Student: The target is bacterial phosphopantetheine adenylyltransferase: MQRIALYPGSFDPVTNGHLDVVRQAVHLCDRLIVAVGVHHGKKPLFSTEERLAMVHEVLEPVAAAAGCGFEASTYDDLTVTAAQKAGAIMMIRGLRDGTDFDYEMQLAGMNQTMVPGIQTVFVPASVAVRPIAATLVRQIAAMGGDVSHFVPAAVAASLKAKFN

The starting design is an 84-residue minibinder: SDELSAQDRRAVAAIRRLWGIEDDSAGYDPRAHHLEFRRQGFSPEEVFAMLMMGHLAGYDRDEGVRRQREQREEIADALREIRR

Backbone model:
């Protein structure tokens, strides 16, 4: 049986924190679906197409090197419903701190209630990436700060272009 | 049936308002998920709680944490109104 994992998020943009999670997740499943949320009424920094392209460029090579199948896709549904439709048995979430833990435990409980066959699997963030959040990266870039330590080089270039 | 009770309509309206998705139905439509989970046997307030928490994670976790903290009173008020 092929074990499919869904890694959902906004990825606005993808960061070294997301990369850290994927580096671990590719050893937990046979195929990893990185699912970029598409939600109307929200104004992300990067378009859905831009986020999907960055996610694929940055994360696909990691999965390939580990021999794990990879797909980058979009969803505009409940996260647990998207996982169910994709045939996933688990959703992957990274934990940076206790605030993440409290939020994700509540969400995992709700998602398990809605779709009992799908578990949430947590990956603790490596110490070096725990400070990284996409919101903080966007804020630093918007202020003209150097984000090269927090995101892959291609993403740093995209952020510079977005605020130039 | 497809007809919504007053309680169901209040629950769907509360989701749309609290998440700022009062736009047309071109995108995500909480009514469809509400009806599906009602069919599975969940009450309107249970579905409201599920949709309030489940949808946020798809946008931005940090935004979801912020909204959960800042909208706590509005969520409690909405639940009371739905339950009426």
């Amino acid at each position: 049986m092929q074990r499919i994992a869904l890694y959902p998020g906004s990825f606005d943009p993808v960061t070294n924190g997301h990369l850290d999670v994927v580096r671990q997740a590719v050893h937990l499943c046979d195929r990893l679906i990185v699912a970029v949320g598409v939600h109307h009424g929200k104004k992300p920094l990067f378009s859905t197409e831009e986020r999907l392209a960055m996610v694929h460029e940055v994360l696909e090579p990691v999965a390939a090197a580990a021999g794990c199948g990879f797909e980058a896709s979009t969803y505009d549904d409940l996260t647990v419903t998207a996982a169910q439709k994709a045939g996933a048995i688990m959703m992957i979430r990274g934990l940076r701190d206790g605030t993440d833990f409290d939020y994700e435990m509540q969400l995992a409980g709700m998602n398990q209630t809605m779709v009992p066959g799908i578990q949430t699997v947590f990956v603790p963030a490596s110490v070096a990436v725990r400070p990284i959040a996409a919101t903080l990266v966007r804020q630093i870039a918007a202020m003209g700060g150097d984000v090269s330590h927090f995101v892959p080089a291609a993403v740093a270039a995209s952020l510079k272009a977005k605020f130039n | 049936s497809d007809e919504l009770s007053a309680q169901d309509r209040r629950a769907v309206a509360a989701i749309r308002r609290l998440w700022g998705i009062e736009d047309d139905s071109a995108g995500y439509d909480p009514r469809a998920h509400h009806l599906e989970f009602r069919r599975q046997g969940f009450s309107p307030e249970e579905v409201f709680a599920m949709l309030m928490m489940g949808h946020l994670a798809g946008y931005d976790r940090d935004e979801g944490v912020r909204r959960q903290r800042e909208q706590r009173e509005e969520i409690a008020d909405a639940l009371r109104e739905i339950r009426r």

Where do they meet?

Tutor: Every structure and outcome here is computed, with nothing measured. The binder's Phe37, Met50 and Met53 cover a largely nonpolar target patch that includes Leu107, Met110 and Met114. Binder residues Asp60 through Glu63 pair with charged target side chains, while Tyr28, His33 and Gly58 meet the target loops carrying Asp77 and His39.

Student: With the start as our working design, what does H33F/G58T do?

Tutor: His33 hydrogen-bonds to target Asp77 and touches Leu78, and the Gly58 backbone bonds to target His39. Predicted affinity falls. The mutant's placement is too uncertain to read contacts from, so neither swap can be singled out.

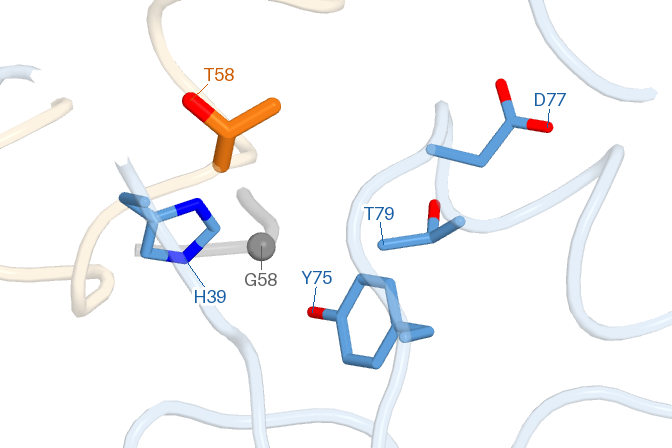
G58T beside target His39, Tyr75, Asp77 and Thr79, with the old residue gray, the new one orange and the target's residues blue. Here and below, any dashes link polar atoms that lie close in one sampled model; some don't hold up in repeat predictions, and the text doesn't count them.

Student: And Y59L, in the loop after the binder's third helix?

Tutor: Tyr59 only grazes target Ser10 and His39. Predicted binding is improved, and this becomes the working design. Leu59 finds no lasting partner, but the binder's Leu56 backbone gains a hydrogen bond to target Tyr103. Perhaps removing the ring lets the neighboring backbone settle.

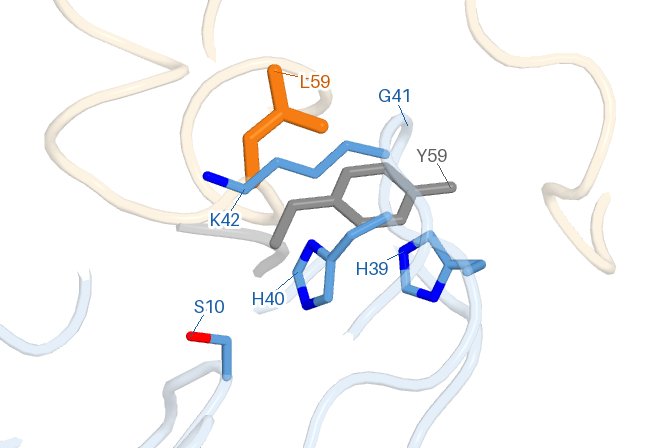
Y59L near target Ser10, His39 and Lys42.

Student: What about D62Y in the fourth helix?

Tutor: Asp62 forms a salt bridge with target Arg96. Predicted binding is essentially unchanged, so aspartate stays. Tyr62 lies against target Ala133 and Thr135, and several contacts elsewhere rearrange. New packing may roughly repay the lost charge pair.

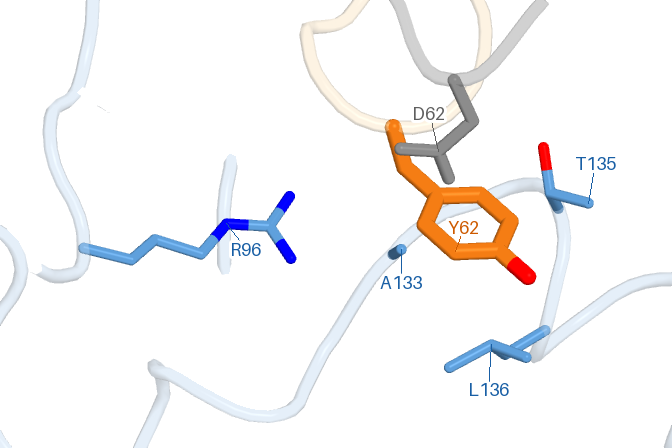
D62Y with target Arg96, Ala133 and Thr135.

Student: How does L56F fare in the third helix?

Tutor: Leu56 makes that backbone bond to target Tyr103. The modelled interaction gets weaker. Phe56 merely brushes the tyrosine, and binder Ala57 loses target Leu107, suggesting that the ring disturbs how this helix sits.

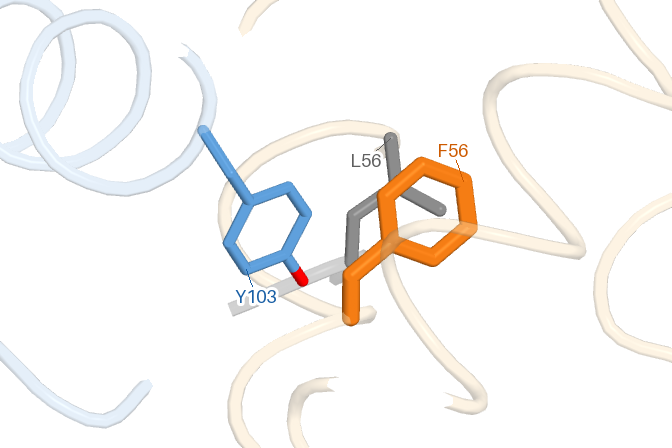
L56F beside target Tyr103.

Student: What happens with D23L/G54I?

Tutor: Asp23, in a loop, has no regular target partner, while Gly54, in the third helix, skims target Leu78 and Met114. The pair is computed to be unfavorable. Leu23 stays free and Ile54 presses against both residues, but binder His33 loses its bond to target Asp77 and its contact with Thr81. The added bulk may displace His33, though either swap could be responsible.

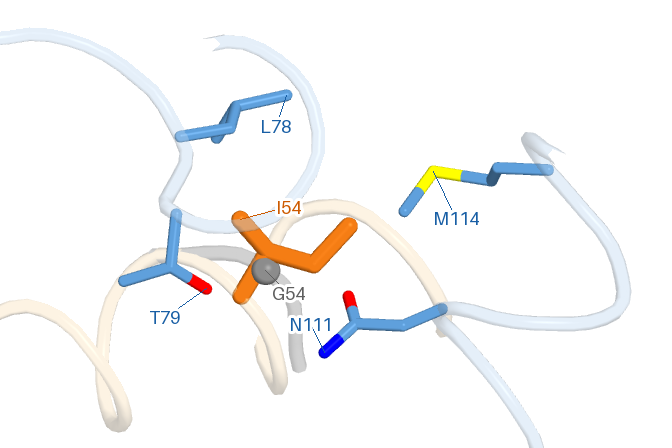
G54I with target Leu78, Thr79, Asn111 and Met114.

Student: And A26T/Q40Y?

Tutor: Loop residue Ala26 makes no consistent contact, and Gln40, in the second helix, just reaches target Met114. Predicted binding is reduced. Thr26 meets target His40 and Tyr40 rests on Met114, yet the binder shifts and its Gln68 lets go of target Tyr103 and Gln106. Those losses may outweigh the local gains.

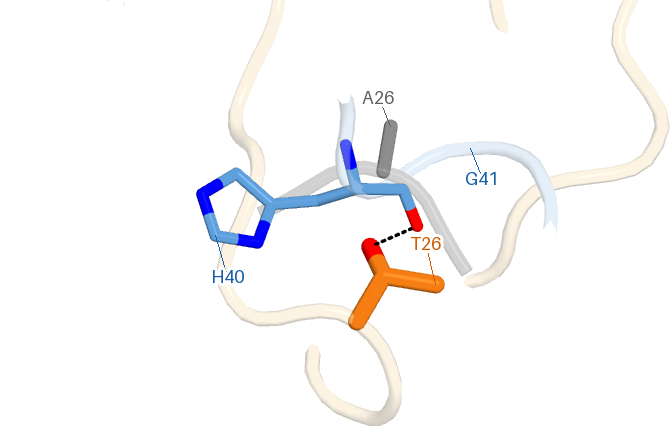
A26T near target His40 and Gly41, with the old binder superimposed on the new pose.

Student: What does F37W/M53H do at the nonpolar patch?

Tutor: Phe37 touches target Met114, and Met53 spans target Gln106, Leu107 and Met110. This mutant is predicted to impair binding. Trp37 still reaches Met114, while His53 keeps Leu107 and Met110 but loses Gln106. A rigid, polar ring may fit less well than flexible methionine, although tryptophan's bulk could also matter.

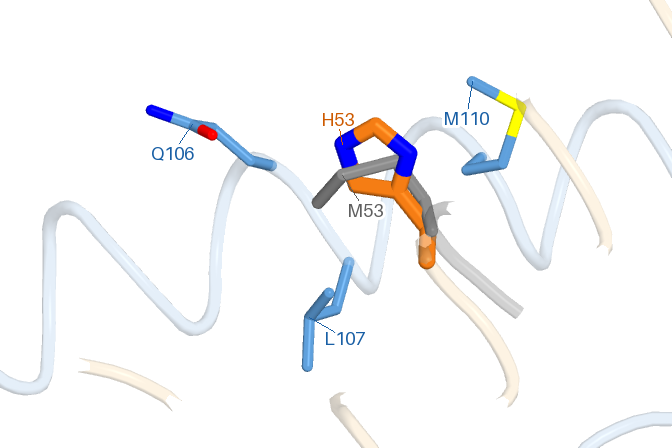
M53H against target Gln106, Leu107 and Met110.

Student: How about Y28H/M53E?

Tutor: Tyr28 lies along the target's Asp76, Asp77 and Leu78 loop, and Met53 sits as before. Here predicted affinity falls. His28 hydrogen-bonds to the Asp76 backbone, and Glu53 keeps methionine's partners while adding a bond to target Gln106. Placing a charge against nonpolar side chains may cost more than these bonds return, but the swaps' effects aren't separated.

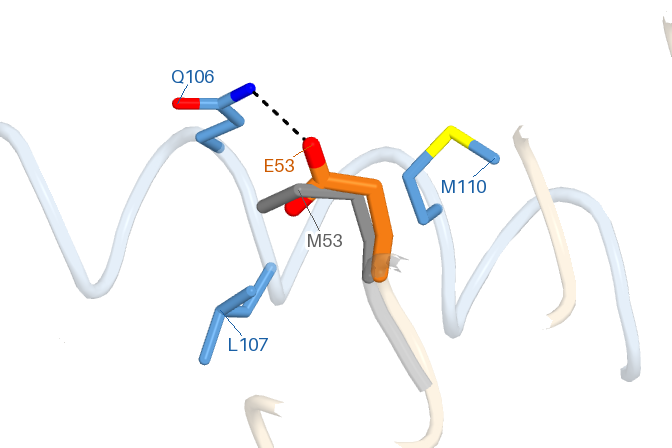
M53E against target Gln106, Leu107 and Met110.

Student: What comes of E22V/R67Y?

Tutor: Neither Glu22, in a loop, nor Arg67, in the fourth helix, holds on to the target. The modelled interaction stays about as strong, and the swaps aren't kept. The new side chains are equally unengaged, which probably explains the indifference.

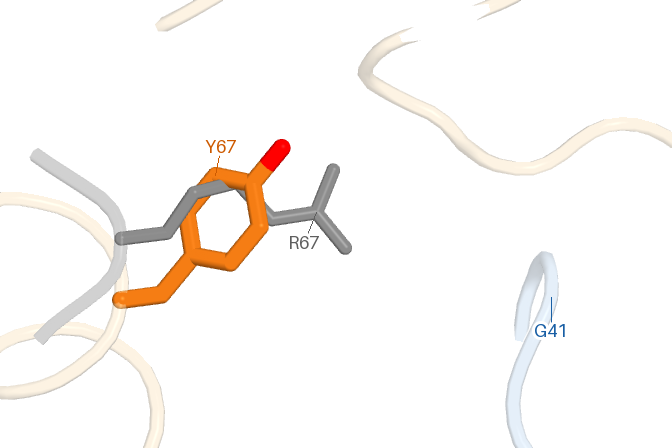
R67Y near target Gly41.

Student: And L59F?

Tutor: Leu59 has no persistent target contact in the working design. The swap is computed to be unfavorable. Phe59 reaches target His39, but the binder moves: its Met53 and Ala57 leave target Leu107, and its Leu56 loses the bond to target Tyr103. With both tyrosine and phenylalanine behind leucine, an aromatic ring seems a poorer fit here.

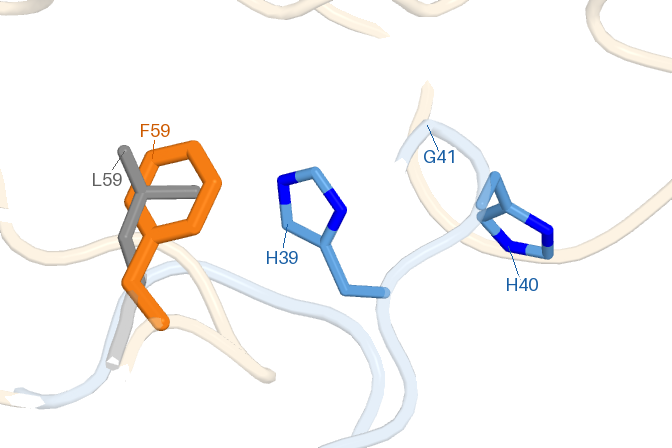
L59F with target His39, His40 and Gly41.

Student: What about E22D?

Tutor: Glu22 lacks a stable target partner. Predicted affinity holds about level, so glutamate remains. Asp22 lacks one too, and shortening an unengaged side chain while keeping its charge plausibly matters little, despite some packing lost elsewhere.

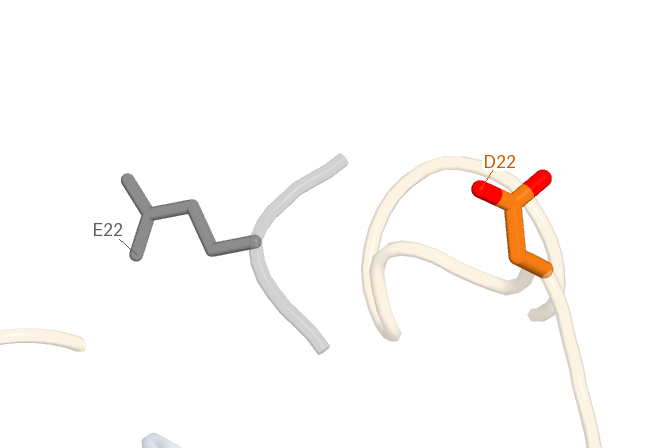
E22D, with the old binder superimposed on the new pose and no target residue near enough to show.

Student: How does Y28L/L56P turn out?

Tutor: Tyr28 covers target Asp76 through Leu78, and the Leu56 backbone bonds to target Tyr103. The modelled interaction gets weaker. Leu28 stays on that loop, with a backbone bond to Asp76. Pro56 loses the Tyr103 bond, and although binder His55 picks one up, binder Met53 and Ala57 come off target Leu107. Proline may distort the helix, but Leu28 could share the cost.

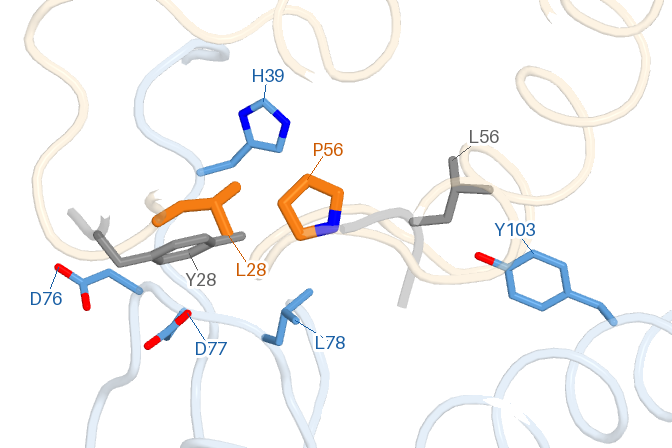
Y28L/L56P with target His39, Asp76, Asp77, Leu78 and Tyr103.

Student: And F37Y/G58L?

Tutor: Phe37 rests on target Met114, and Gly58 now only skims target Tyr75 and Thr79. Predicted affinity rises sharply, making this the working design. In a shifted pose, Tyr37 hydrogen-bonds to target Asp77 and Thr81 while contacting Leu78 and Met114. Leu58 nestles among target Gly37, His39, Tyr75 and Asp76, and binder Trp19 also reaches His39. Tyrosine seems suited to a boundary between polar and nonpolar surface, and leucine probably fills space that glycine leaves open. How the gain divides between them is unknown.

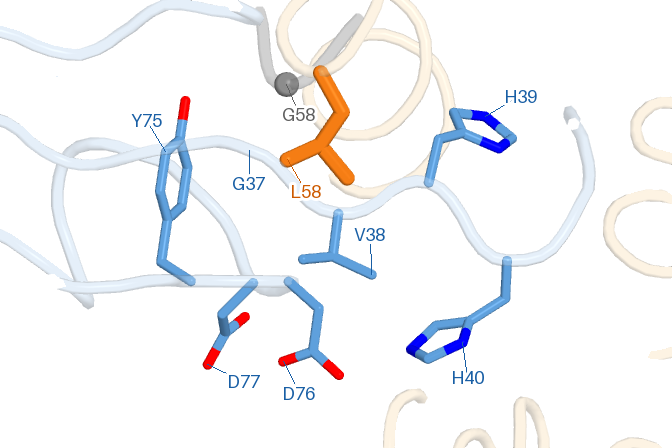
G58L among target Gly37, His39, Tyr75 and Asp76.

Student: What does Y37N do?

Tutor: Tyr37 has its hydroxyl at target Asp77 and Thr81 and its ring on Leu78 and Met114. Predicted binding is greatly reduced. No reliable pose emerges, so Asn37's contacts are unknown. Asparagine can hydrogen-bond, but presumably lacks the reach and nonpolar surface that this position needs.

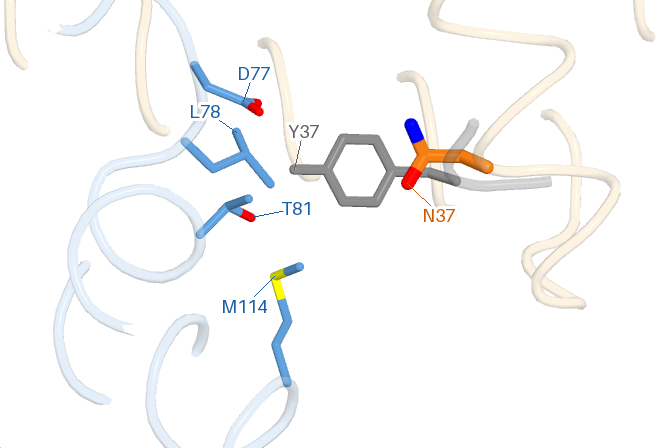
Y37N, superimposed on the earlier design's pose, with target Asp77, Leu78, Thr81 and Met114.

Student: How about L51Q in the third helix?

Tutor: Leu51 makes only glancing contact with target Leu78. The swap is predicted to impair binding. Gln51 touches it just as lightly, so the contacts don't explain the result. Leucine might help support the binder's own fold.

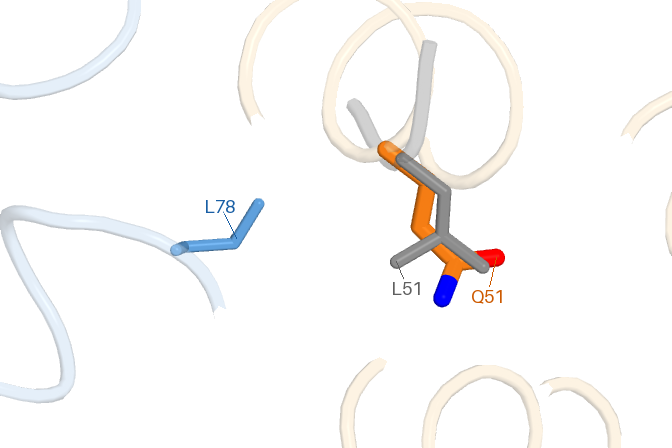
L51Q beside target Leu78.

Student: And H55F, a turn further along?

Tutor: His55 leans on target His39 and hydrogen-bonds to it. Predicted affinity falls. Phe55 scarcely reaches His39, and binder Asp60 loses its bond to target Thr135. Histidine's ring nitrogens likely supply something a plain hydrocarbon ring cannot.

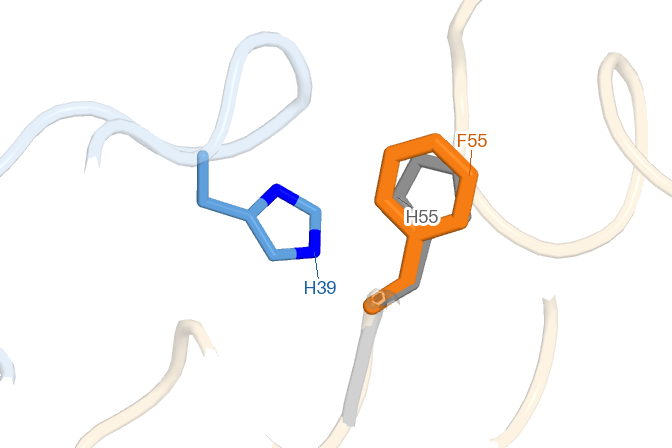
H55F beside target His39.

Student: Which design comes out best overall?

Tutor: The one carrying F37Y/G58L/Y59L, with a confidently modelled interface and far better predicted binding than the start: SDELSAQDRRAVAAIRRLWGIEDDSAGYDPRAHHLEYRRQGFSPEEVFAMLMMGHLALLDRDEGVRRQREQREEIADALREIRR

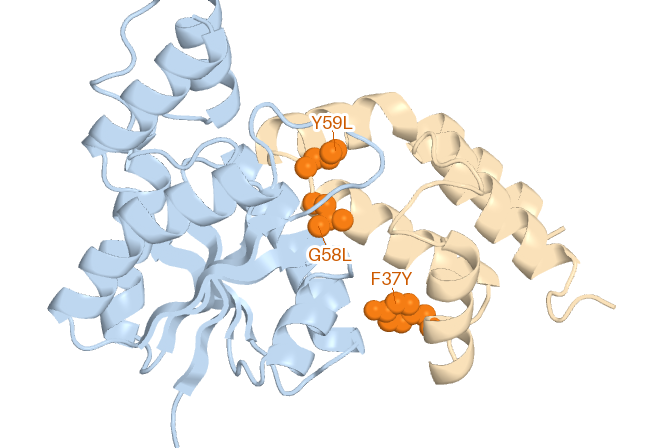
The whole final complex, with the target pale blue, the binder pale orange and the F37Y/G58L/Y59L side chains as orange spheres.

Student: So what does this target want from a binder?

Tutor: The predictions favor tyrosine at binder position 37, joining hydrogen bonds with nonpolar packing, together with leucine at 58 between target His39 and Tyr75. They prefer leucine to an aromatic ring at 56 and 59, hydrogen-bonding histidine to phenylalanine at 55, and leucine to glutamine at 51.

The best design also keeps Met50 and Met53 on the nonpolar patch, and His33 bonded to target Asp77. Its charges complement the target's: Asp60 meets target Arg138, Arg61 meets target Asp100 and Glu104, and Glu63 meets target Lys42, though no mutant tests those binder positions.

The predictions argue most strongly against asparagine at 37. Paired swaps suggest, less firmly, avoiding polar or charged residues at 53, bulk at 54 and proline at 56. Throughout, weigh any new contact against what it dislodges elsewhere.